Client: The target is the alpha-type protein kinase domain of Dictyostelium discoideum myosin heavy chain kinase B.

Target sequence: DPYTTTAQWTCTATLVKVEPVPFAEGAFRKAYHTLDLSKSGASGRYVSKIGKKPTPRPSYFEDVKMQMIAKKWADKYNSFKPPKKIEFLQSCVLEFVDRTSSDLICGAEPYVEGQYRKYNNNSGFVSNDERNTPQSFSHFTYEHSNHQLLIIDIQGVGDHYTDPQIHTYDGVGFGIGNLGQKGFEKFLDTHKCNAICQYLNLQSI

Starting nanobody, numbered sequentially along its chain: QLQLVESGGGLVQAGGSMRLSCAASRNIISYELGWHRQAPGKQRELVAKILSRLTYYADSVKGRFTISRDNTKNTVYLQMNSLKVEDTAVYYCAAESIYSLDYYWGQGTQVTVSS

The predicted pose of the binder on its target:
Amino acid sequence: DPYTTTAQWTCTATLVKVEPVPFAEGAFRKAYHTLDLSKSGASGRYVSKIGKKPTPRPSYFEDVKMQMIAKKWADKYNSFKPPKKIEFLQSCVLEFVDRTSSDLICGAEPYVEGQYRKYNNNSGFVSNDERNTPQSFSHFTYEHSNHQLLIIDIQGVGDHYTDPQIHTYDGVGFGIGNLGQKGFEKFLDTHKCNAICQYLNLQSI
Amino acid sequence: QLQLVESGGGLVQAGGSMRLSCAASRNIISYELGWHRQAPGKQRELVAKILSRLTYYADSVKGRFTISRDNTKNTVYLQMNSLKVEDTAVYYCAAESIYSLDYYWGQGTQVTVSS
């Protein structure tokens, strides 16, 4: 259809080294330092994220799509000139064509040096961090989607974010972490509008 | 799936005004809407966009153009005032879903500004 543009997957081959011991672990995945051997220095440093249990192949692609949607929303947020700009890391799927093990696929993203922080989560937690941006970004997505979508689980290093969760009004899509309207309620119960919310003229909630 | 149809283009004298309309085939509440333009031999460029009530304008049109939307009519508008010959282009309506990476385009409407 010449009147529709849909984002497309691209595929390239490269050699990587994945360290055998994870450096971090979450509820569902372990994180491994990874080197893209086609690059040198910091630009070749990545993080591979591998499921603790056998994980269906489509789940890795869905996680990348969700992060790309969050990245698109960060671009929208930035275009309205907030005090601080943000970025979700560009993630991808790695498939290991020269292996026969159960770990033939993982998610990957650029490594960012610094202290990793979780600023809010999908259950209403809000960090006491001095950073106002995470809460204002989540609020921005809720308000400017007309209350149809909320991006939460804001975490990363400084203003470089990764591993978001999206809640939607109808609870459809975005995996088991999409809590639907209950996710909205949990955010609203604990969110306190801050100076960036006011700067962006977000409606008080 | 979302179809966009522009109207309102045509010939106008420099300094004049024109309003473009873009009708959508379904509810637009879940979309960011925008207008882009492409002059002959140039790349398509963003002119204006609207996300809920937030608007953005390219520097070249700021103060002269106004984007608006009417969700009940599934229509987005571009009011163009103080038109210049440099505004001559094909104008395209665009919609981007809030839930996905899908982007939809209209077929375009010609705006020609004569001196």
């Amino acid at each position: 259809d010449p009147y529709t543009t849909t984002a497309q997957w691209t595929c390239t081959a490269t050699l990587v080294k994945v360290e055998p011991v994870p450096f971090a672990e979450g509820a569902f995945r372990k994180a491994y330092h990874t080197l893209d051997l086609s690059k040198s220095g910091a630009s070749g440093r990545y993080v591979s994220k591998i499921g603790k249990k056998p994980t269906p192949r489509p789940s890795y692609f869905e996680d990348v799509k969700m992060q790309m949607i969050a990245k698109k929303w960060a671009d929208k947020y930035n275009s309205f000139k907030p005090p601080k700009k943000i970025e979700f890391l560009q993630s991808c799927v790695l498939e290991f064509v020269d292996r026969t093990s159960s770990d033939l696929i993982c998610g990957a993203e650029p490594y960012v040096e610094g202290q990793y922080r979780k600023y809010n989560n999908n259950s209403g937690f809000v960090s006491n961090d001095e950073r106002n941006t995470p809460q204002s970004f989540s609020h921005f997505t809720y308000e400017h989607s007309n209350h149809q979508l909320l991006i939460i689980d804001i975490q990363g290093v400084g203003d470089h974010y990764t591993d978001p969760q999206i809640h939607t009004y109808d609870g459809v899509g975005f995996g088991i972490g999409n809590l639907g309207q209950k996710g909205f309620e949990k955010f609203l119960d604990t969110h306190k509008c801050n100076a960036i919310c006011q700067y962006l003229n977000l409606q008080s909630i | 799936q979302l179809q966009l149809v522009e109207s309102g283009g045509g010939l106008v004298q420099a300094g004049g005004s024109m309003r473009l309309s873009c009708a959508a085939s379904r509810n637009i509440i879940s979309y960011e809407l925008g207008w882009h333009r492409q002059a002959p031999g140039k790349q398509r460029e963003l002119v204006a966009k609207i996300l809920s009530r937030l608007t953005y304008y390219a520097d070249s049109v700021k103060g002269r153009f106004t984007i608006s939307r009417d969700n009940t009519k599934n229509t987005v508008y571009l009011q163009m005032n103080s038109l210049k010959v440099e505004d001559t282009a094909v104008y395209y309506c665009a919609a981007e879903s809030i839930y996905s990476l899908d982007y939809y385009w209209g077929q375009g409407t010609q705006v020609t500004v004569s001196s």

Consultant: All structures and binding effects here are computed predictions, not measurements.

Client: What's the binding outcome of E32→Q in the binder's CDR1?

Consultant: A large predicted reduction. E32 forms a salt bridge with the target's K76, and with glutamine there the binder cannot be placed reliably. Glutamine is similar in size but neutral, which suggests that the charge matters. The starting design remains the template, the best design so far, on which each variant is built.

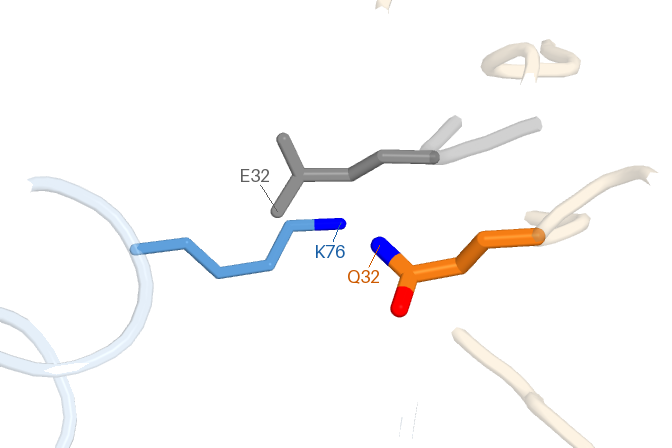
E32→Q beside the target's K76, with the old side chain gray, the new one orange and the target blue. In every panel, a dashed line is a polar contact in that particular model; only those that persist from model to model count as bonds in the text.

Client: In which direction do L54→I in CDR2 and Y99→F in CDR3 together shift affinity?

Consultant: Neither; predicted affinity is about the same. I54 keeps leucine's contacts with the target's F80, F140 and H144, while F99, lacking tyrosine's hydroxyl, still rests against the target's Q148, L149 and T168. Backbone hydrogen bonds from the binder's I29, S97 and I98 drop out at no evident net cost. Neither replacement is kept.

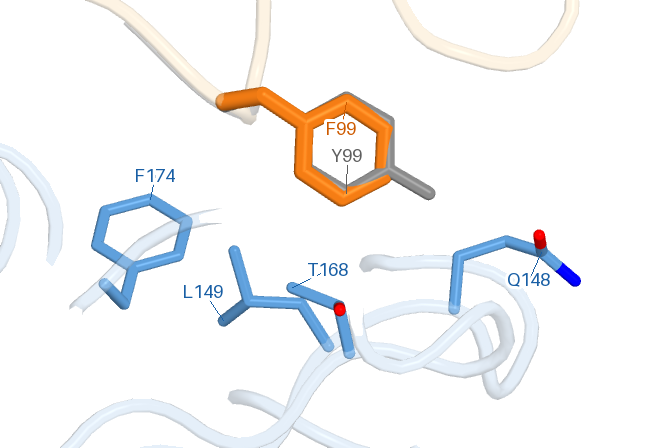
Y99→F with the target's Q148, L149, T168 and F174.

Client: What happens to binding when the binder carries L54→W?

Consultant: Binding is predicted to deteriorate. Tryptophan adds a hydrogen bond to the target's H144 but loses F140. The binder shifts, its L51, S52 and R53 give up contacts with H144, and its K49 comes near the target's like-charged K76. The large ring probably fits this aromatic patch poorly, and L54 stays.

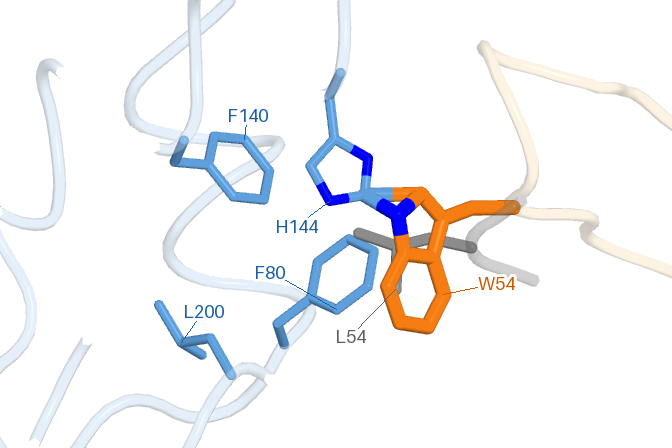
L54→W with the target's F80, F140, H144 and L200.

Client: Does L54→I alone change how well the binder holds on?

Consultant: The predicted hold is probably reduced. Isoleucine touches the target's F80 and H144 but here misses F140, perhaps because it branches closer to the backbone than leucine. It does reach F140 in the variant with Y99→F, so any mismatch seems subtle. The template is unchanged.

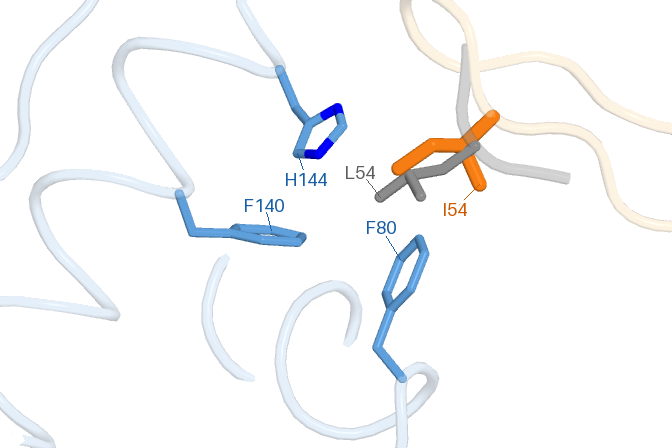
L54→I with the target's F80, F140 and H144.

Client: Suppose S97→W is introduced into CDR3. What happens to binding?

Consultant: It probably weakens, according to the prediction. Either residue hydrogen-bonds to the target's K72 through its backbone, and the ring adds no contact. The binder's I98 and Y99 gain contacts, but its L51 and L54 lose the target's K76 and F140 respectively, which may outweigh those gains. S97 stays.

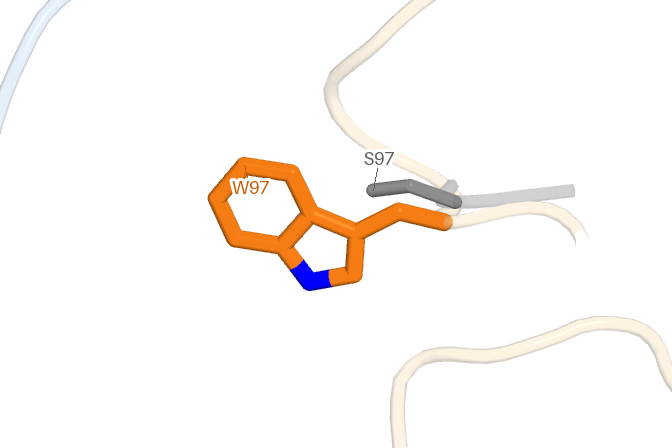
S97→W, with no target residue near enough to be drawn.

Client: How does E96→D in CDR3 alter recognition of the target?

Consultant: Predicted recognition improves. Both acids lie against the target's K72 and form salt bridges with K72 and K76, and elsewhere the binder's I29 loses a backbone hydrogen bond, so the contacts don't explain the gain. Possibly the shorter aspartate sacrifices less flexibility in pairing with the lysines. This variant becomes the template.

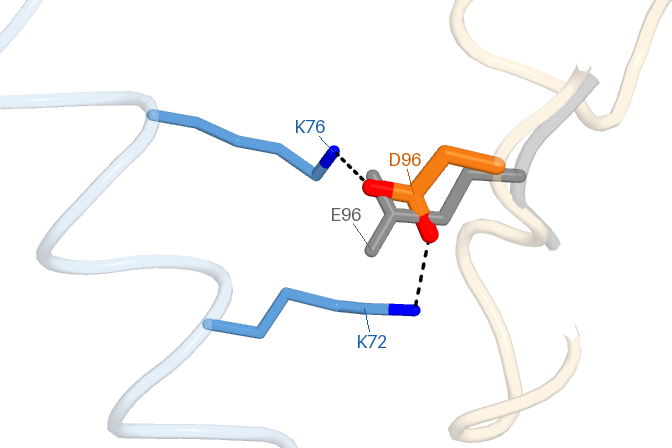
E96→D with the target's K72 and K76.

Client: What's the binding outcome of L54→G?

Consultant: A large predicted reduction. Leucine covers the target's F80, F140 and H144, whereas the glycine variant has no dependable docked arrangement. Removing the side chain likely leaves that patch unfilled and may loosen CDR2. The template keeps L54.

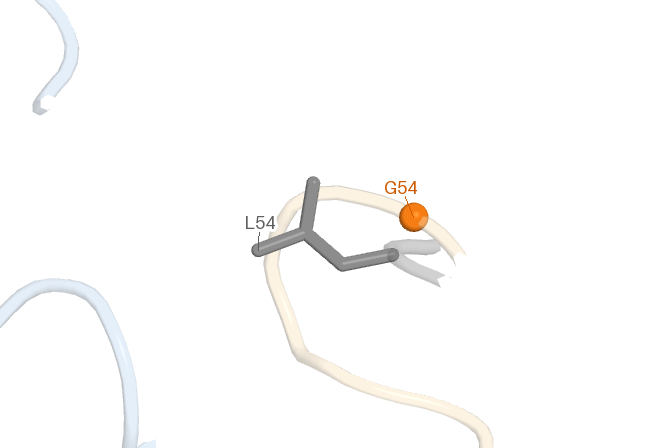
L54→G, with the old binder laid onto the new pose and no target residue near enough to be drawn.

Client: In which direction do L51→E in CDR2 and D102→T in CDR3 shift affinity?

Consultant: Downward; predicted affinity drops sharply. L51 nestles among the target's W73, K76, F80, F140 and H144. Glutamate gains a salt bridge to K76 and a hydrogen bond to H144 but abandons W73, F80 and F140. T102 hydrogen-bonds to the target's T6, which D102 only grazes in the template. A charge in the aromatic patch is a plausible cause, though neither replacement is isolated. Both are dropped.

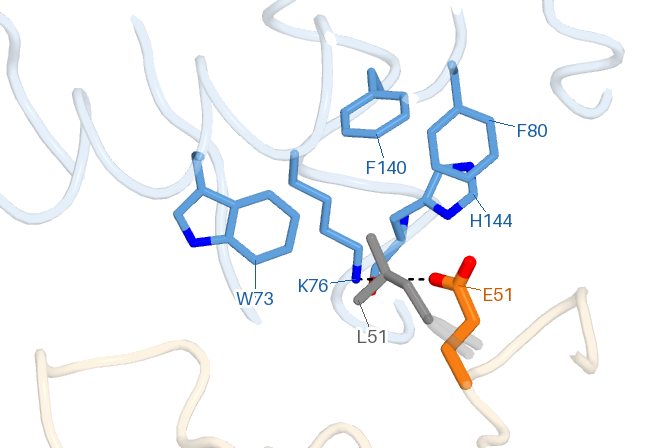
L51→E with the target's W73, K76, F80, F140 and H144.

Client: What happens to binding when CDR3 carries I98→L?

Consultant: Binding is predicted to improve. Leucine preserves the backbone hydrogen bond and packing with the target's W73, and trades contact with the target's S145 for K76. Its shape may suit the surface formed by the tryptophan ring and lysine's hydrocarbon stem. L98 joins D96 in the template.

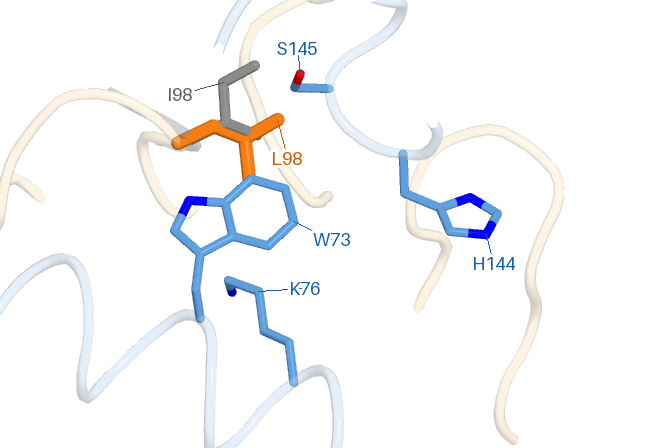
I98→L with the target's W73, K76, H144 and S145.

Client: Do S30→L in CDR1 and Y99→L change the binder's hold?

Consultant: No, the predicted hold is about the same. L30 reaches the target's Q148, where serine has no lasting contact. L99 meets the target's L149 but gives up tyrosine's contacts with Q148 and T168. A gain and a loss may cancel, and neither replacement is carried forward.

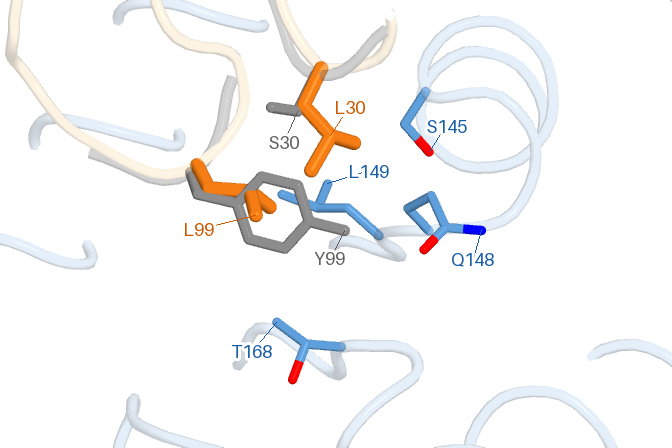
Y99→L and S30→L with the target's S145, Q148, L149 and T168.

Client: Suppose Y56→I is introduced into CDR2. What happens?

Consultant: Little change in binding is expected. Tyrosine only brushes the target's S79 and F80. Isoleucine settles against F80, but the binder's K49 loses its hydrogen bond to S79, so the exchange appears even. Y56 stays.

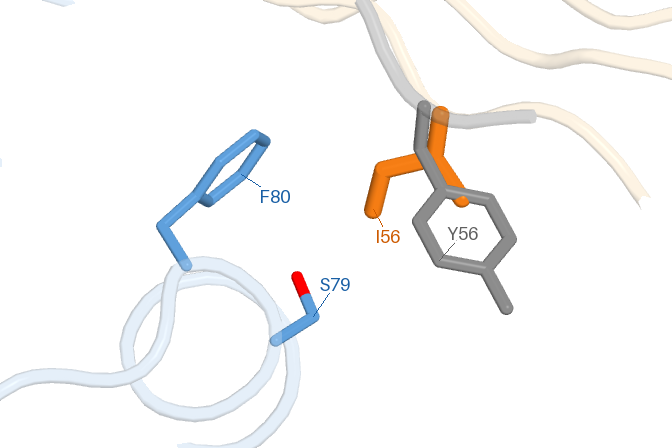
Y56→I with the target's S79 and F80.

Client: How does L101→V in CDR3 alter recognition?

Consultant: Predicted recognition is essentially unchanged. Leucine lies against the target's K65, M68 and I69, while the smaller valine touches A7 and M68. This surface seems to accept either aliphatic side chain. The template retains L101.

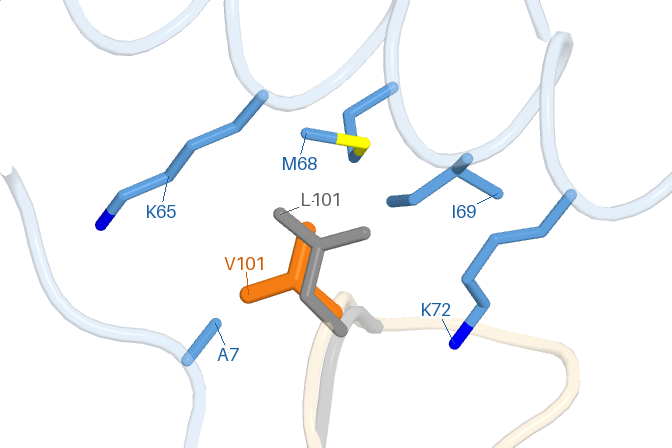
L101→V with the target's A7, K65, M68, I69 and K72.

Client: What's the binding outcome of Y103→S in CDR3?

Consultant: No meaningful shift is predicted. Tyrosine has no persistent target contact in the template. Serine adds hydrogen bonds to the backbone of the target's T5, while the binder's Y99 loses the target's T168. Bonds to an exposed loop may merely replace bonds to water. The variant is set aside.

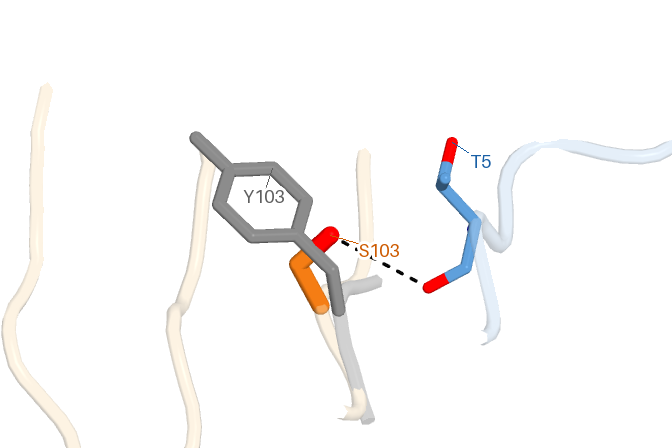
Y103→S with the target's T5.

Client: In which direction do Y99→F and Y103→L together shift affinity?

Consultant: Upward; predicted affinity rises slightly. F99 keeps the target's Q148 and T168 and adds L149, a plausible partner for a less polar ring. L103 gains a backbone-to-backbone hydrogen bond with the target's T5, though serine makes that bond too without benefit. Neither replacement can take the credit alone, and both enter the template.

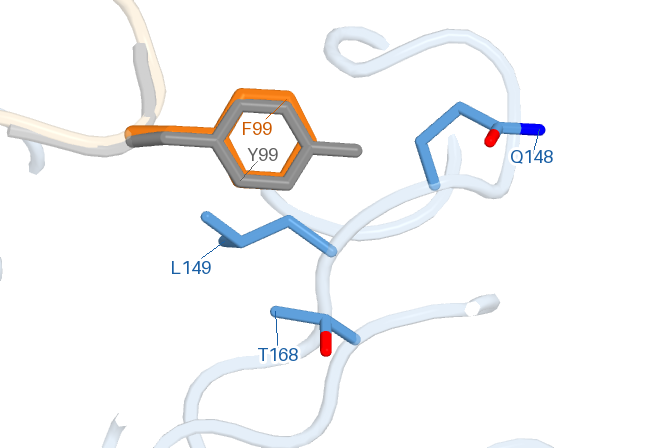
Y99→F with the target's Q148, L149 and T168.

Client: What happens to binding when the binder carries F99→L?

Consultant: Predicted binding deteriorates slightly. Leucine retains the target's Q148 and L149 but no longer reaches T168. The longer, flat ring probably spans this patch more fully, and F99 stays.

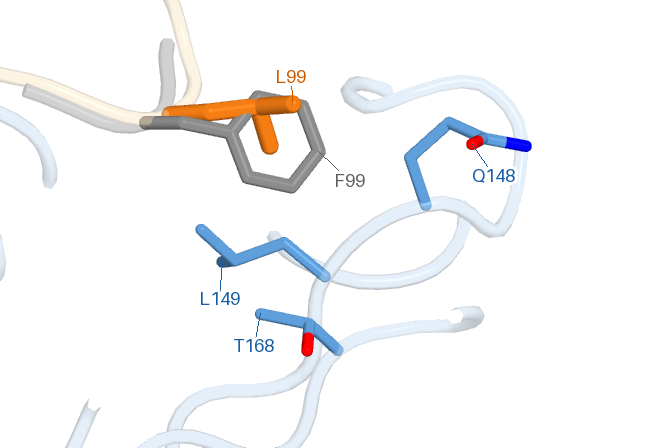
F99→L with the target's Q148, L149 and T168.

Client: Does S100→Y in CDR3 change the binder's hold?

Consultant: No, the modelled hold is essentially unaffected. Both residues hydrogen-bond to the target's K72 through the backbone, and the ring finds no partner of its own, so the side chain appears to matter little. The template keeps S100.

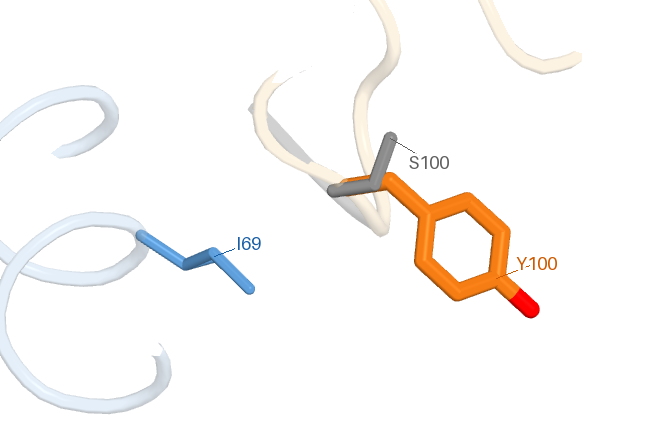
S100→Y with the target's I69.

Client: Suppose Y56→I is introduced into the current template. What happens?

Consultant: Again, little change in binding is predicted. Tyrosine now rests on the target's F80, and isoleucine touches both S79 and F80. Meanwhile the binder's K49 loses its bond to S79 and its L51 loses F80, so contacts seem to be redistributed without a net gain. Y56 remains.

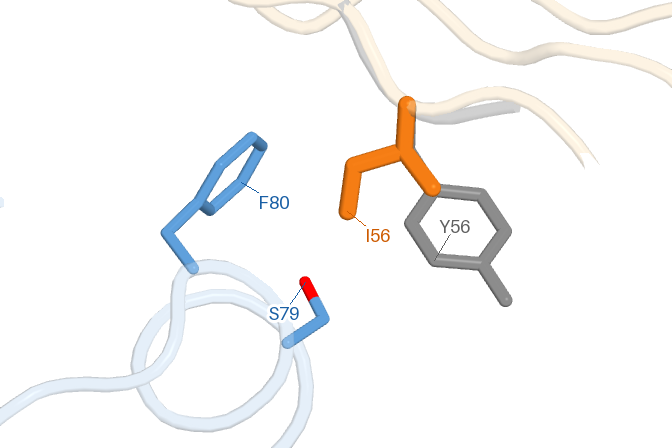
Y56→I with the target's S79 and F80.

Client: How does S52→G in CDR2 alter recognition?

Consultant: Predicted recognition worsens. Serine sits against the target's H144 and hydrogen-bonds to it. Glycine hardly reaches that histidine, and the binder's R53 loses its contact there too. The small polar side chain probably both engages H144 and steadies the loop. S52 stays.

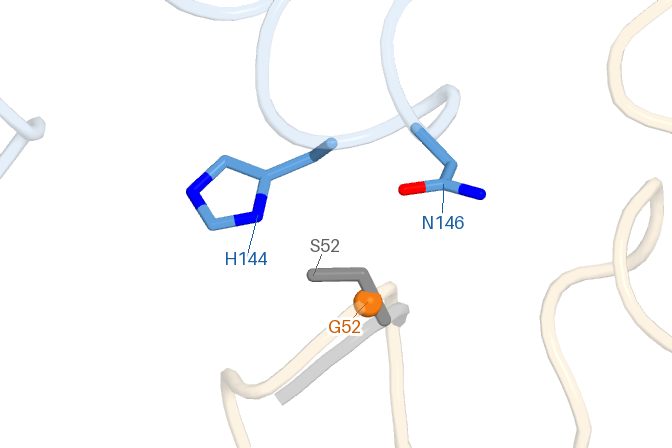
S52→G with the target's H144 and N146.

Client: Which design ranks best overall?

Consultant: The one carrying E96→D, I98→L, Y99→F and Y103→L. It is predicted to bind far better than the start, and its interface is modelled with confidence.

Its sequence: QLQLVESGGGLVQAGGSMRLSCAASRNIISYELGWHRQAPGKQRELVAKILSRLTYYADSVKGRFTISRDNTKNTVYLQMNSLKVEDTAVYYCAADSLFSLDLYWGQGTQVTVSS

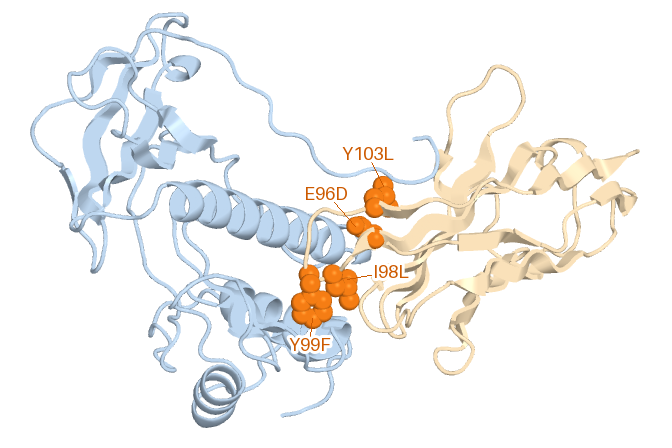
The whole final complex, with the target pale blue, the binder pale orange and the side chains that differ from the start as orange spheres.

Client: What does this target want from a binder?

Consultant: The predictions favor acidic side chains facing the target's K72 and K76: glutamate at binder position 32, and aspartate over glutamate at 96. For the target's aromatic patch of W73, F80, F140 and H144, they favor leucines at binder positions 51, 54 and 98. Beside these, the binder's S52 hydrogen-bonds to H144, and its R53, never varied here, forms a salt bridge with the target's E143.

At binder position 99, phenylalanine is slightly favored over leucine against the target's Q148, L149 and T168. Binder positions 56, 100, 101 and 103 tolerate the replacements tried, and added contacts there do not reliably improve predicted binding.

The predictions argue against neutralizing the binder's E32, stripping the side chain from S52 or L54, and placing tryptophan at 54. Isoleucine alone at 54 and tryptophan at 97 are probably unfavorable too, and a charge at 51 is suspect, although it appears only alongside another replacement.